Scientist: This site on an aminoglycoside phosphotransferase from Actinomycetes poses a mixed chemical problem: leucines and aromatic rings lie among charged side chains, and a binder must cover one kind while accommodating the other.

The target sequence, possibly a single domain, is MRLRQRSLRDLQILLLGYGVALDVHGIDEEFEWRPVGPFAQWLEARFGWPMALGWAAAVEEHADGEDPLDVFFRLRDEYRAVSRERA

The starting minibinder is SGVEEALEMILEFLERLVESGVSEKIFRRIVSQILDFLERLLEEDPEAYAYYGDFLKRLREIVARYYRRRRAKRRKSQ

Computed backbone of the complex, before any changes:
């Protein structure tokens, strides 16, 4: 089902909008889901995936026929587990 | 499912936006973008219909909270 591949990119765009809202209002909040933010850096370190186009494109490219949304949330759960251990 | 988790993530960040106290113009724009996302998701993935009603109910509650906070903020500045 190739029609679902755009949903992850659409989610990243929505999250980019959130980040812009923070920036416009000068809100100093750590936001992990920026296209090349902490999550993207973690993926790059873990898998060597290039982040030139952000984490959504990288996940889509490496989903290997699986729904990119499902892959993203599995990776998010791993990221959260690692981050919780360091906190 | 990825669809359910995407919708949950969106609500989480909208709640954070309410707490951040962003302008009404920016808040309304982001809510509009969320509704556009939902519309595209429903067109592409029928599974989203299972979560539609609950999502909209929770979205309305967050929006109501934003405007309650604006009223309280306006009262303090008087």
């Amino acid at each position: 089902m190739r029609l679902r591949q755009r949903s992850l990119r659409d989610l990243q765009i929505l999250l980019l909008g959130y980040g812009v809202a923070l920036d416009v209002h000068g809100i100093d909040e750590e936001f992990e889901w920026r296209p090349v933010g902490p999550f993207a850096q973690w993926l790059e370190a873990r898998f060597g995936w290039p982040m030139a186009l952000g984490w959504a494109a990288a996940v889509e490219e490496h989903a290997d026929g699986e729904d990119p949304l499902d892959v993203f949330f599995r990776l998010r759960d791993e990221y959260r587990a690692v981050s919780r251990e360091r906190a | 499912s990825g669809v359910e988790e995407a919708l949950e993530m969106i609500l989480e960040f909208l709640e954070r936006l309410v707490e951040s106290g962003v302008s009404e113009k920016i808040f309304r724009r982001i809510v509009s973008q969320i509704l556009d996302f939902l519309e595209r998701l429903l067109e592409e993935d029928p599974e989203a219909y299972a979560y539609y009603g609950d999502f909209l109910k929770r979205l309305r509650e967050i929006v109501a909270r934003y405007y309650r906070r604006r009223r309280a903020k306006r009262r303090k500045s008087q």

Colleague: The structures are computed, and every verdict on binding is a prediction from a modelled interface, not a measurement. Each candidate is compared with the working design, the best so far. Swapped residues always belong to the binder.

Scientist: Arg16, in the first helix, rests against target Tyr18 and forms a salt bridge with target Glu29. Is tyrosine in place of Arg16 an upgrade?

Colleague: No, a large predicted downgrade, with no reliable bound arrangement. Tyrosine cannot supply the positive charge that pairs with Glu29, which may be why.

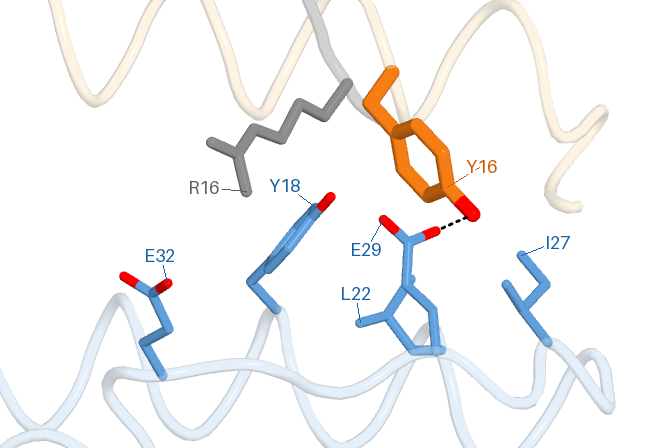
Tyrosine in place of Arg16 near target Tyr18 and Glu29, with the old side chain gray, the new one orange and target residues blue. In every panel, a dashed line is a polar contact in that particular model; some don't hold up in repeat predictions, and the text doesn't count them.

Scientist: Ala6 touches target Leu69 and Phe73, while Phe13 nestles against target Leu15, Tyr18, Phe31 and Trp33. Do tryptophan in place of Ala6 and valine in place of Phe13 improve binding?

Colleague: No, the prediction is a severe regression, and the binder cannot be placed confidently. Tryptophan might crowd a tight spot while valine leaves a gap, but their effects are entangled.

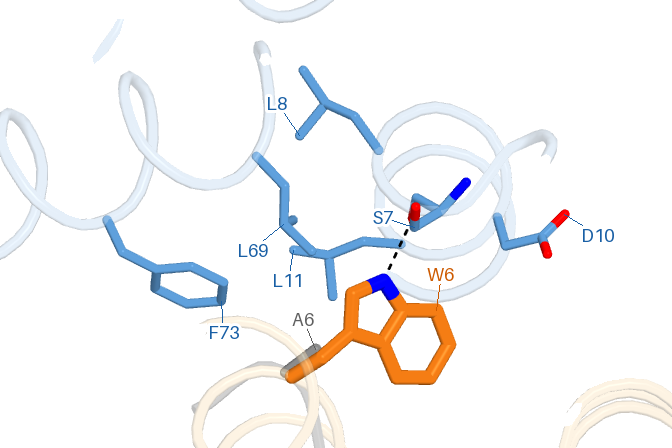
Tryptophan in place of Ala6, with target Leu11, Leu69 and Phe73.

Scientist: Would serine in place of Phe13 and glutamine in place of Arg16, at those same Tyr18 contacts, weaken binding?

Colleague: Yes, greatly, in the prediction, and no convincing complex emerges. Losing a hydrophobic ring and a charge together could explain it.

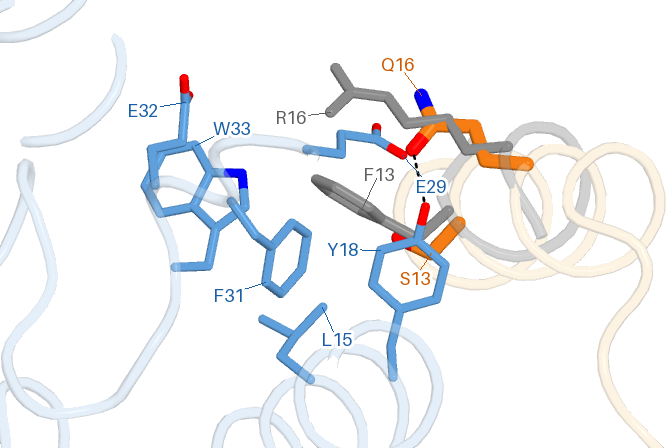
Serine in place of Phe13 and glutamine in place of Arg16, with target Tyr18, Glu29 and Trp33.

Scientist: In the second helix, Phe37 lies against target Asp10 and Leu11. Is tryptophan in place of Phe37 an upgrade?

Colleague: No, a steep computed downgrade. The placement becomes uncertain, perhaps because the larger ring cannot fit against the target helix.

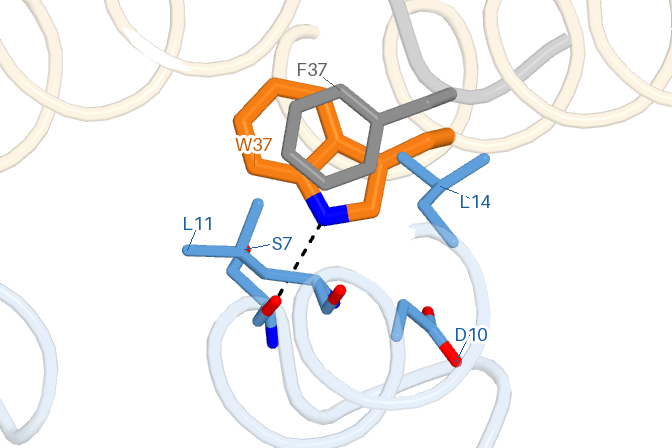
Tryptophan in place of Phe37, with target Asp10, Leu11 and Leu14.

Scientist: Asp45, in a loop, pairs with target Arg4 but sits near negatively charged target Asp67. Does lysine in place of Asp45 improve binding?

Colleague: Yes, a predicted improvement, and it becomes the working design. Lysine gives up Arg4 but forms a salt bridge with Asp67, hydrogen-bonds to target Gln5 and touches target Leu69. Turning repulsion into attraction probably helps.

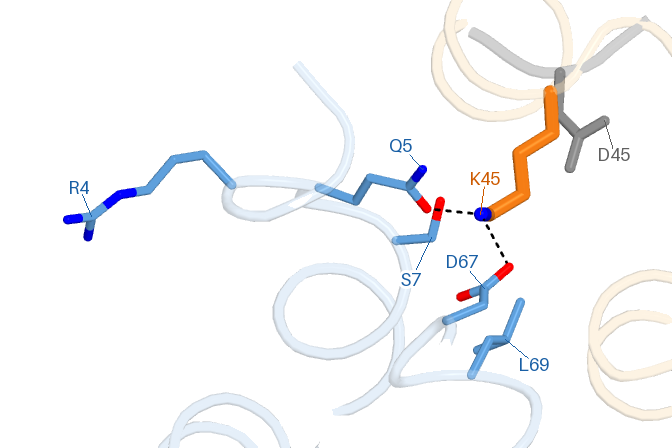
Lysine in place of Asp45, with target Arg4, Gln5, Asp67 and Leu69.

Scientist: Glu5 now touches target Phe73 and pairs with Arg76, close to Asp77. Glu44 hydrogen-bonds to target Ser7 and the backbone of Arg6 and Ser7. Do leucine in place of Glu5 and arginine in place of Glu44 bind more poorly?

Colleague: Yes, that is the expectation. Leucine keeps Phe73 but loses the salt bridge. Arginine shifts to target Leu3, Arg4 and Asp10, and binder Ala6 loses target Leu69. The new contacts apparently fail to compensate, though either swap could be responsible.

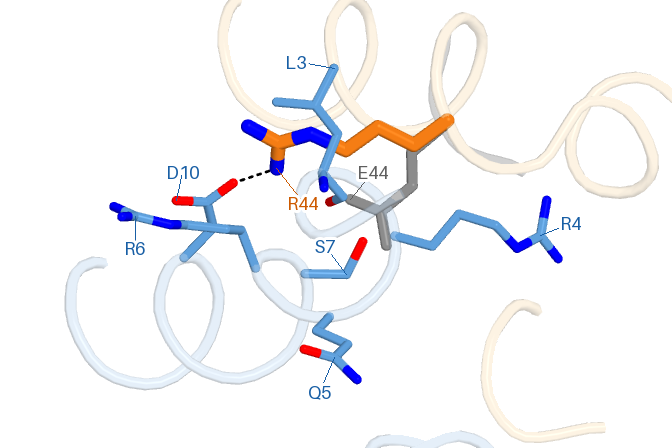
Arginine in place of Glu44, with target Leu3, Arg4, Ser7 and Asp10.

Scientist: Glu12 only grazes target Arg80 here, and Phe37 covers target Asp10, Leu11 and Leu14. Are isoleucine in place of Glu12 and arginine in place of Phe37 an upgrade?

Colleague: No, a major predicted downgrade, without a trustworthy bound structure. Putting a charge against leucines may be costly, but neither swap is isolated.

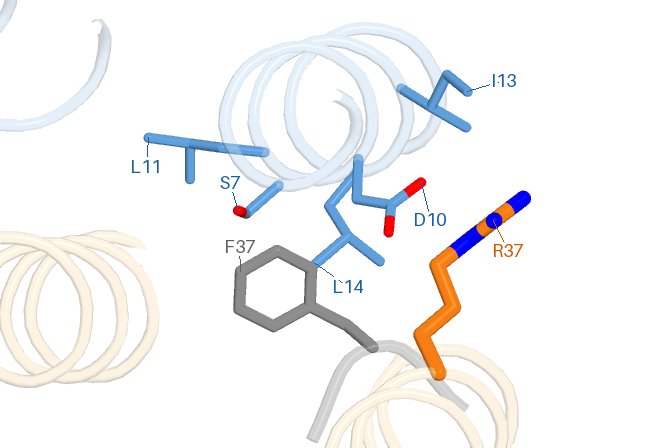
Arginine in place of Phe37, with target Asp10, Leu11 and Leu14.

Scientist: Does proline in place of Lys45, the partner of target Gln5, Asp67 and Leu69, improve things?

Colleague: No, modelled binding regresses sharply. Proline makes no lasting target contact. Binder Glu44 trades target Gln5 and Arg6 for Arg4, and binder Ala6 loses target Leu69. Besides removing the charge, proline's constrained backbone may reshape the loop.

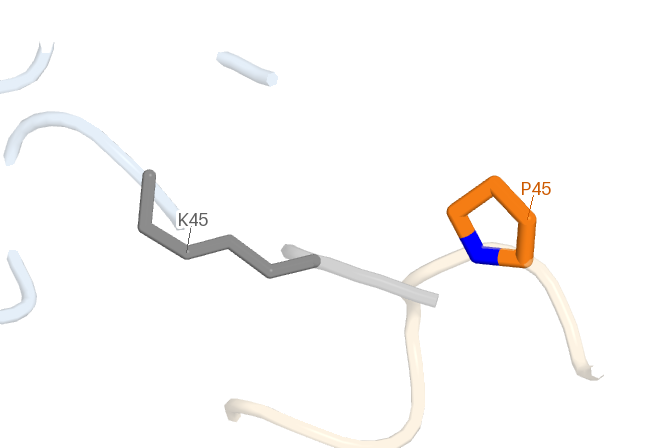
Proline in place of Lys45, with the old binder laid onto the new pose and no target residue near enough to draw.

Scientist: Does valine in place of Phe13, on its own, bind more poorly than the ring against target Leu15, Tyr18, Phe31 and Trp33?

Colleague: Yes, it is predicted to. Valine touches only Tyr18, so it seems too short to fill that hydrophobic patch in this design.

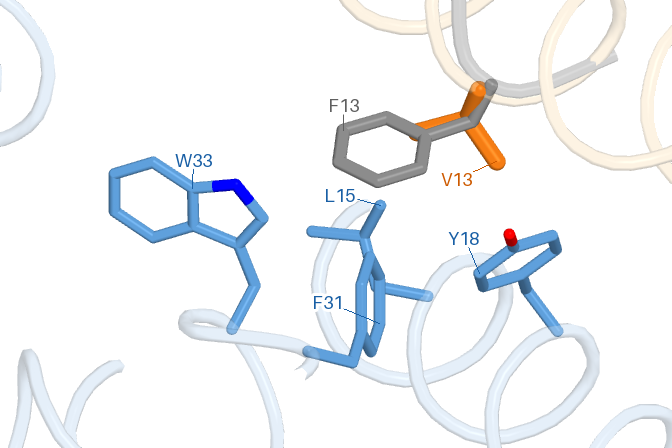
Valine in place of Phe13, with target Leu15, Tyr18, Phe31 and Trp33.

Scientist: At the same patch, is methionine in place of Phe13 an upgrade?

Colleague: No, more of a computed sidegrade, so phenylalanine stays. Methionine touches target Leu14 and Tyr18, while binder Arg16 loses its packing on Tyr18 and binder Arg40 settles against target Asp10. A long, flexible hydrophobic chain may substitute by packing differently.

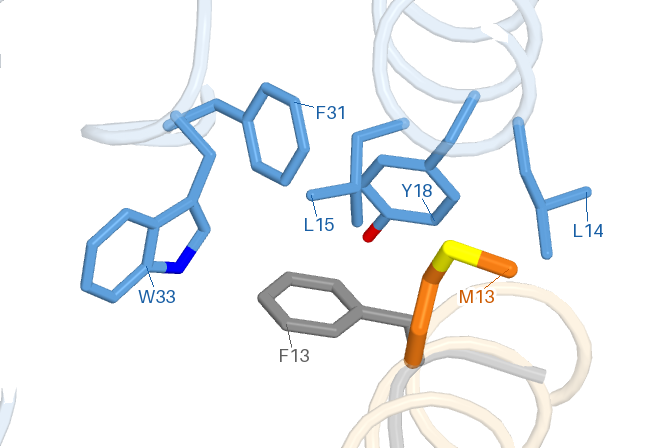
Methionine in place of Phe13, with target Leu14, Leu15 and Tyr18.

Scientist: Met9 reaches target Leu15, Trp33, Phe72 and Phe73. Does isoleucine in place of Met9 improve binding, alongside methionine in place of Phe37 at target Asp10, Leu11 and Leu14?

Colleague: No, a large predicted regression, with no dependable docking. Both remain hydrophobic, which suggests shape matters at one or both positions.

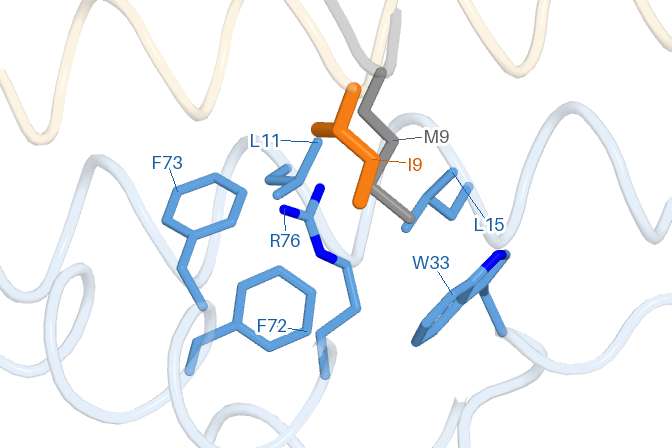
Isoleucine in place of Met9, with target Leu15, Trp33, Phe72 and Phe73.

Scientist: Val3 just brushes target Leu69, and Phe13 occupies its aromatic patch. Would tyrosine in place of Val3 and tryptophan in place of Phe13 weaken binding?

Colleague: Yes, it is expected to be far weaker, and the binder's position is unresolved. Added bulk at either spot might obstruct the fit.

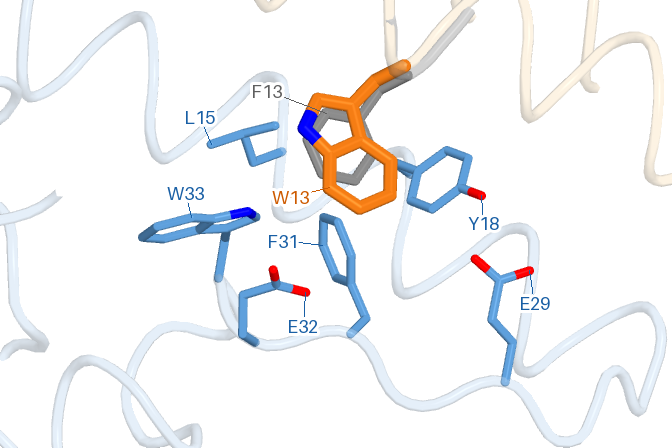
Tryptophan in place of Phe13, with target Leu15, Tyr18, Phe31 and Trp33.

Scientist: Are valine in place of Met9, at those same four target residues, and aspartate in place of Glu43, which has no stable target contact, an upgrade?

Colleague: No, a heavy predicted downgrade, again without a credible complex. I suspect valine lacks methionine's reach, although aspartate could also destabilize the binder's helix.

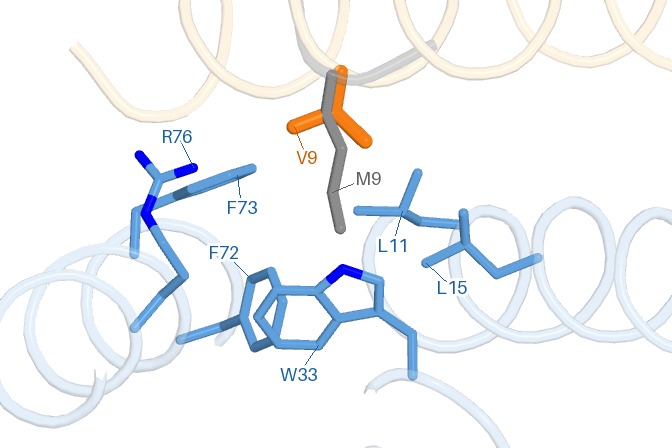
Valine in place of Met9, with target Leu15, Trp33, Phe72 and Phe73.

Scientist: Ser20 skims target Leu22, Ile27 and Glu29, while Arg40 pairs with target Asp10. Do arginine in place of Ser20 and lysine in place of Arg40 improve binding?

Colleague: Yes, a modelled improvement, and both enter the working design. Arg20 lies against Ile27 and forms a salt bridge with Glu29, whereas Lys40 scarcely reaches Asp10. The added pairing plausibly drives the gain, but the swaps are not separated.

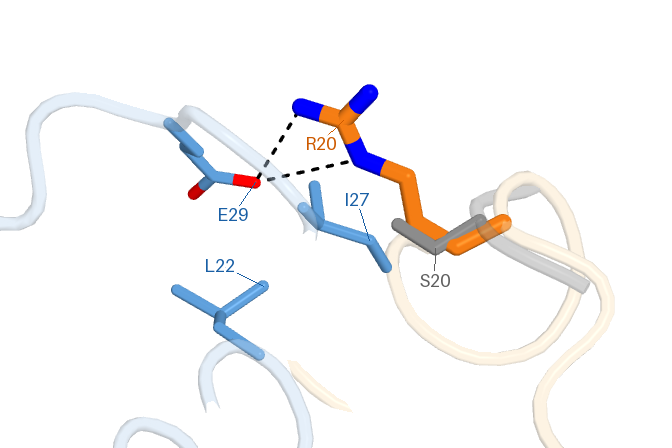
Arginine in place of Ser20, with target Leu22, Ile27 and Glu29.

Scientist: Phe13 still fills its patch, and Ile34 touches target Leu14. Do valine in place of Phe13 and methionine in place of Ile34 bind more poorly?

Colleague: No, predicted binding is comparable, and neither is kept. Valine again touches only target Tyr18, and methionine retains Leu14. Binder Met9 gains target Leu11 and binder Arg16 pairs with target Glu32, while other contacts fade. Either Met34 or the updated working design might cushion the valine; the contacts don't settle it.

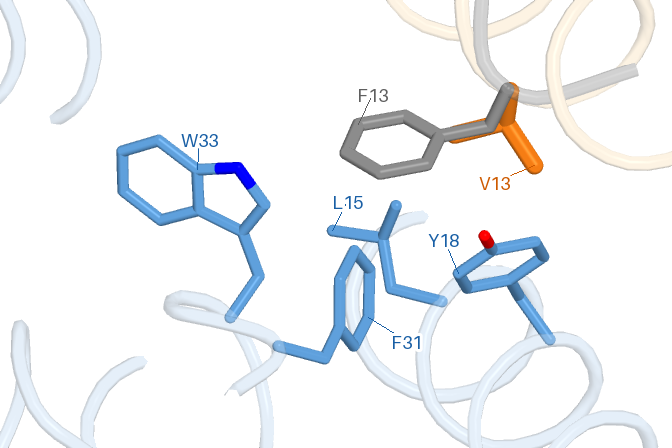
Valine in place of Phe13, with target Leu15, Tyr18, Phe31 and Trp33.

Scientist: Gly2 hydrogen-bonds through its backbone to target Asp70, and Ile10 touches target Leu11 and Leu14. Are serine in place of Gly2 and valine in place of Ile10 an upgrade?

Colleague: No, a predicted downgrade. Serine hydrogen-bonds to Asp70 and touches target Leu69, but valine loses Leu11. Thinner hydrophobic packing is one possible cause, though serine may contribute.

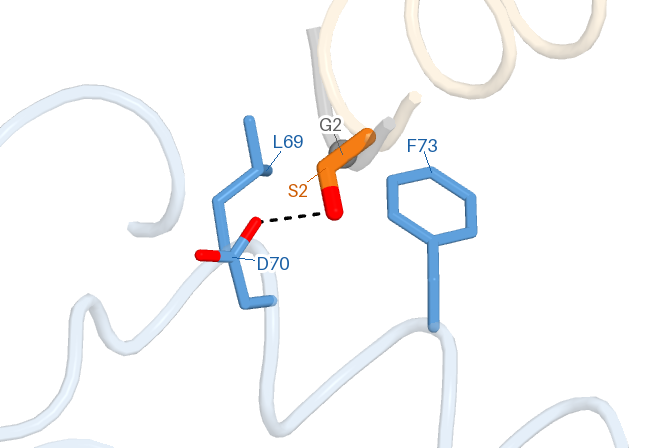
Serine in place of Gly2, with target Leu69, Asp70 and Phe73.

Scientist: In the second helix, Ile30 touches target Gly17, and Gln33 hardly reaches target Leu14 and Gly17. Do phenylalanine in place of Ile30 and methionine in place of Gln33 improve binding?

Colleague: Yes, a computed improvement, and both are carried forward. Phe30 covers target Leu14, Gly17 and Tyr18, and Met33 covers Ile13, Leu14 and Gly17. Glycine has no side chain, so it probably leaves room for the pair to bury more nonpolar surface.

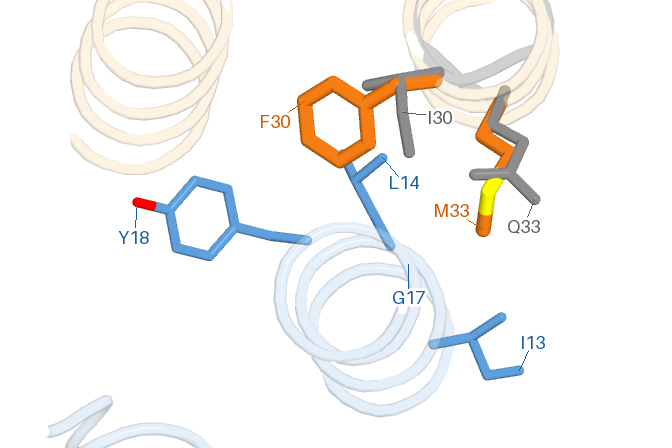
Phenylalanine in place of Ile30 and methionine in place of Gln33, with target Ile13, Leu14, Gly17 and Tyr18.

Scientist: Glu44 contacts target Gln5, Arg6 and Ser7, making hydrogen bonds, but lies near target Asp10. Does threonine in place of Glu44 weaken binding?

Colleague: No, it is expected to be similar, so glutamate stays. Threonine only grazes target Arg4, Gln5 and Ser7. Relief from repulsion may offset the lost hydrogen bonds.

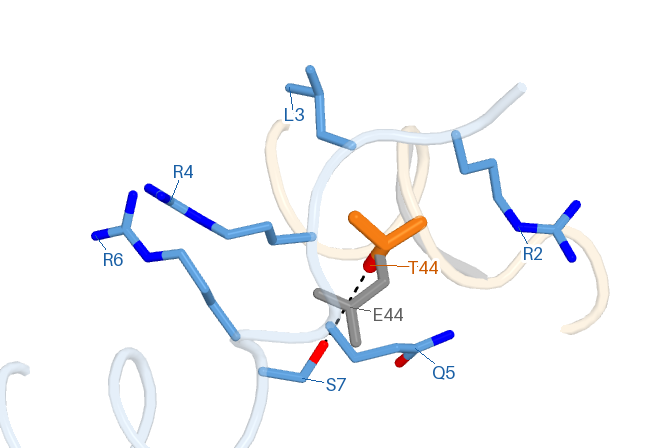
Threonine in place of Glu44, with target Arg4, Gln5, Arg6 and Ser7.

Scientist: Which design comes out best overall?

Colleague: The one carrying Arg20, Phe30, Met33, Lys40 and Lys45. It is predicted to bind far better than the start, with a confidently modelled interface.

Its sequence is SGVEEALEMILEFLERLVERGVSEKIFRRFVSMILDFLEKLLEEKPEAYAYYGDFLKRLREIVARYYRRRRAKRRKSQ

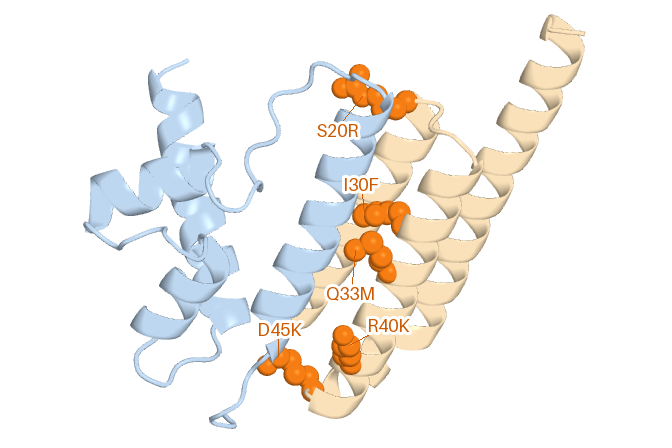
The final complex, with the target pale blue, the binder pale orange and side chains that differ from the start as orange spheres.

Scientist: So what does this target want from a binder?

Colleague: The predictions favor a closely fitted hydrophobic center. Binder Met9 and Phe13 fill the patch around target Leu15 and Trp33, with methionine tolerated at 13. Binder Ile10, Phe30, Met33, Ile34 and Phe37 cover the helix around target Leu14. At the edges, they favor positive charges: binder Arg16 and Arg20 facing target Glu29, and binder Lys45 facing target Asp67. Position 44 can lose its hydrogen bonds with little effect.

They disfavor tyrosine at 16, tryptophan at 37, proline at 45 and, in at least one setting, valine at 13. Branched residues at 9 and big rings at 3, 6 or 13 also look risky, though those appear only in paired swaps.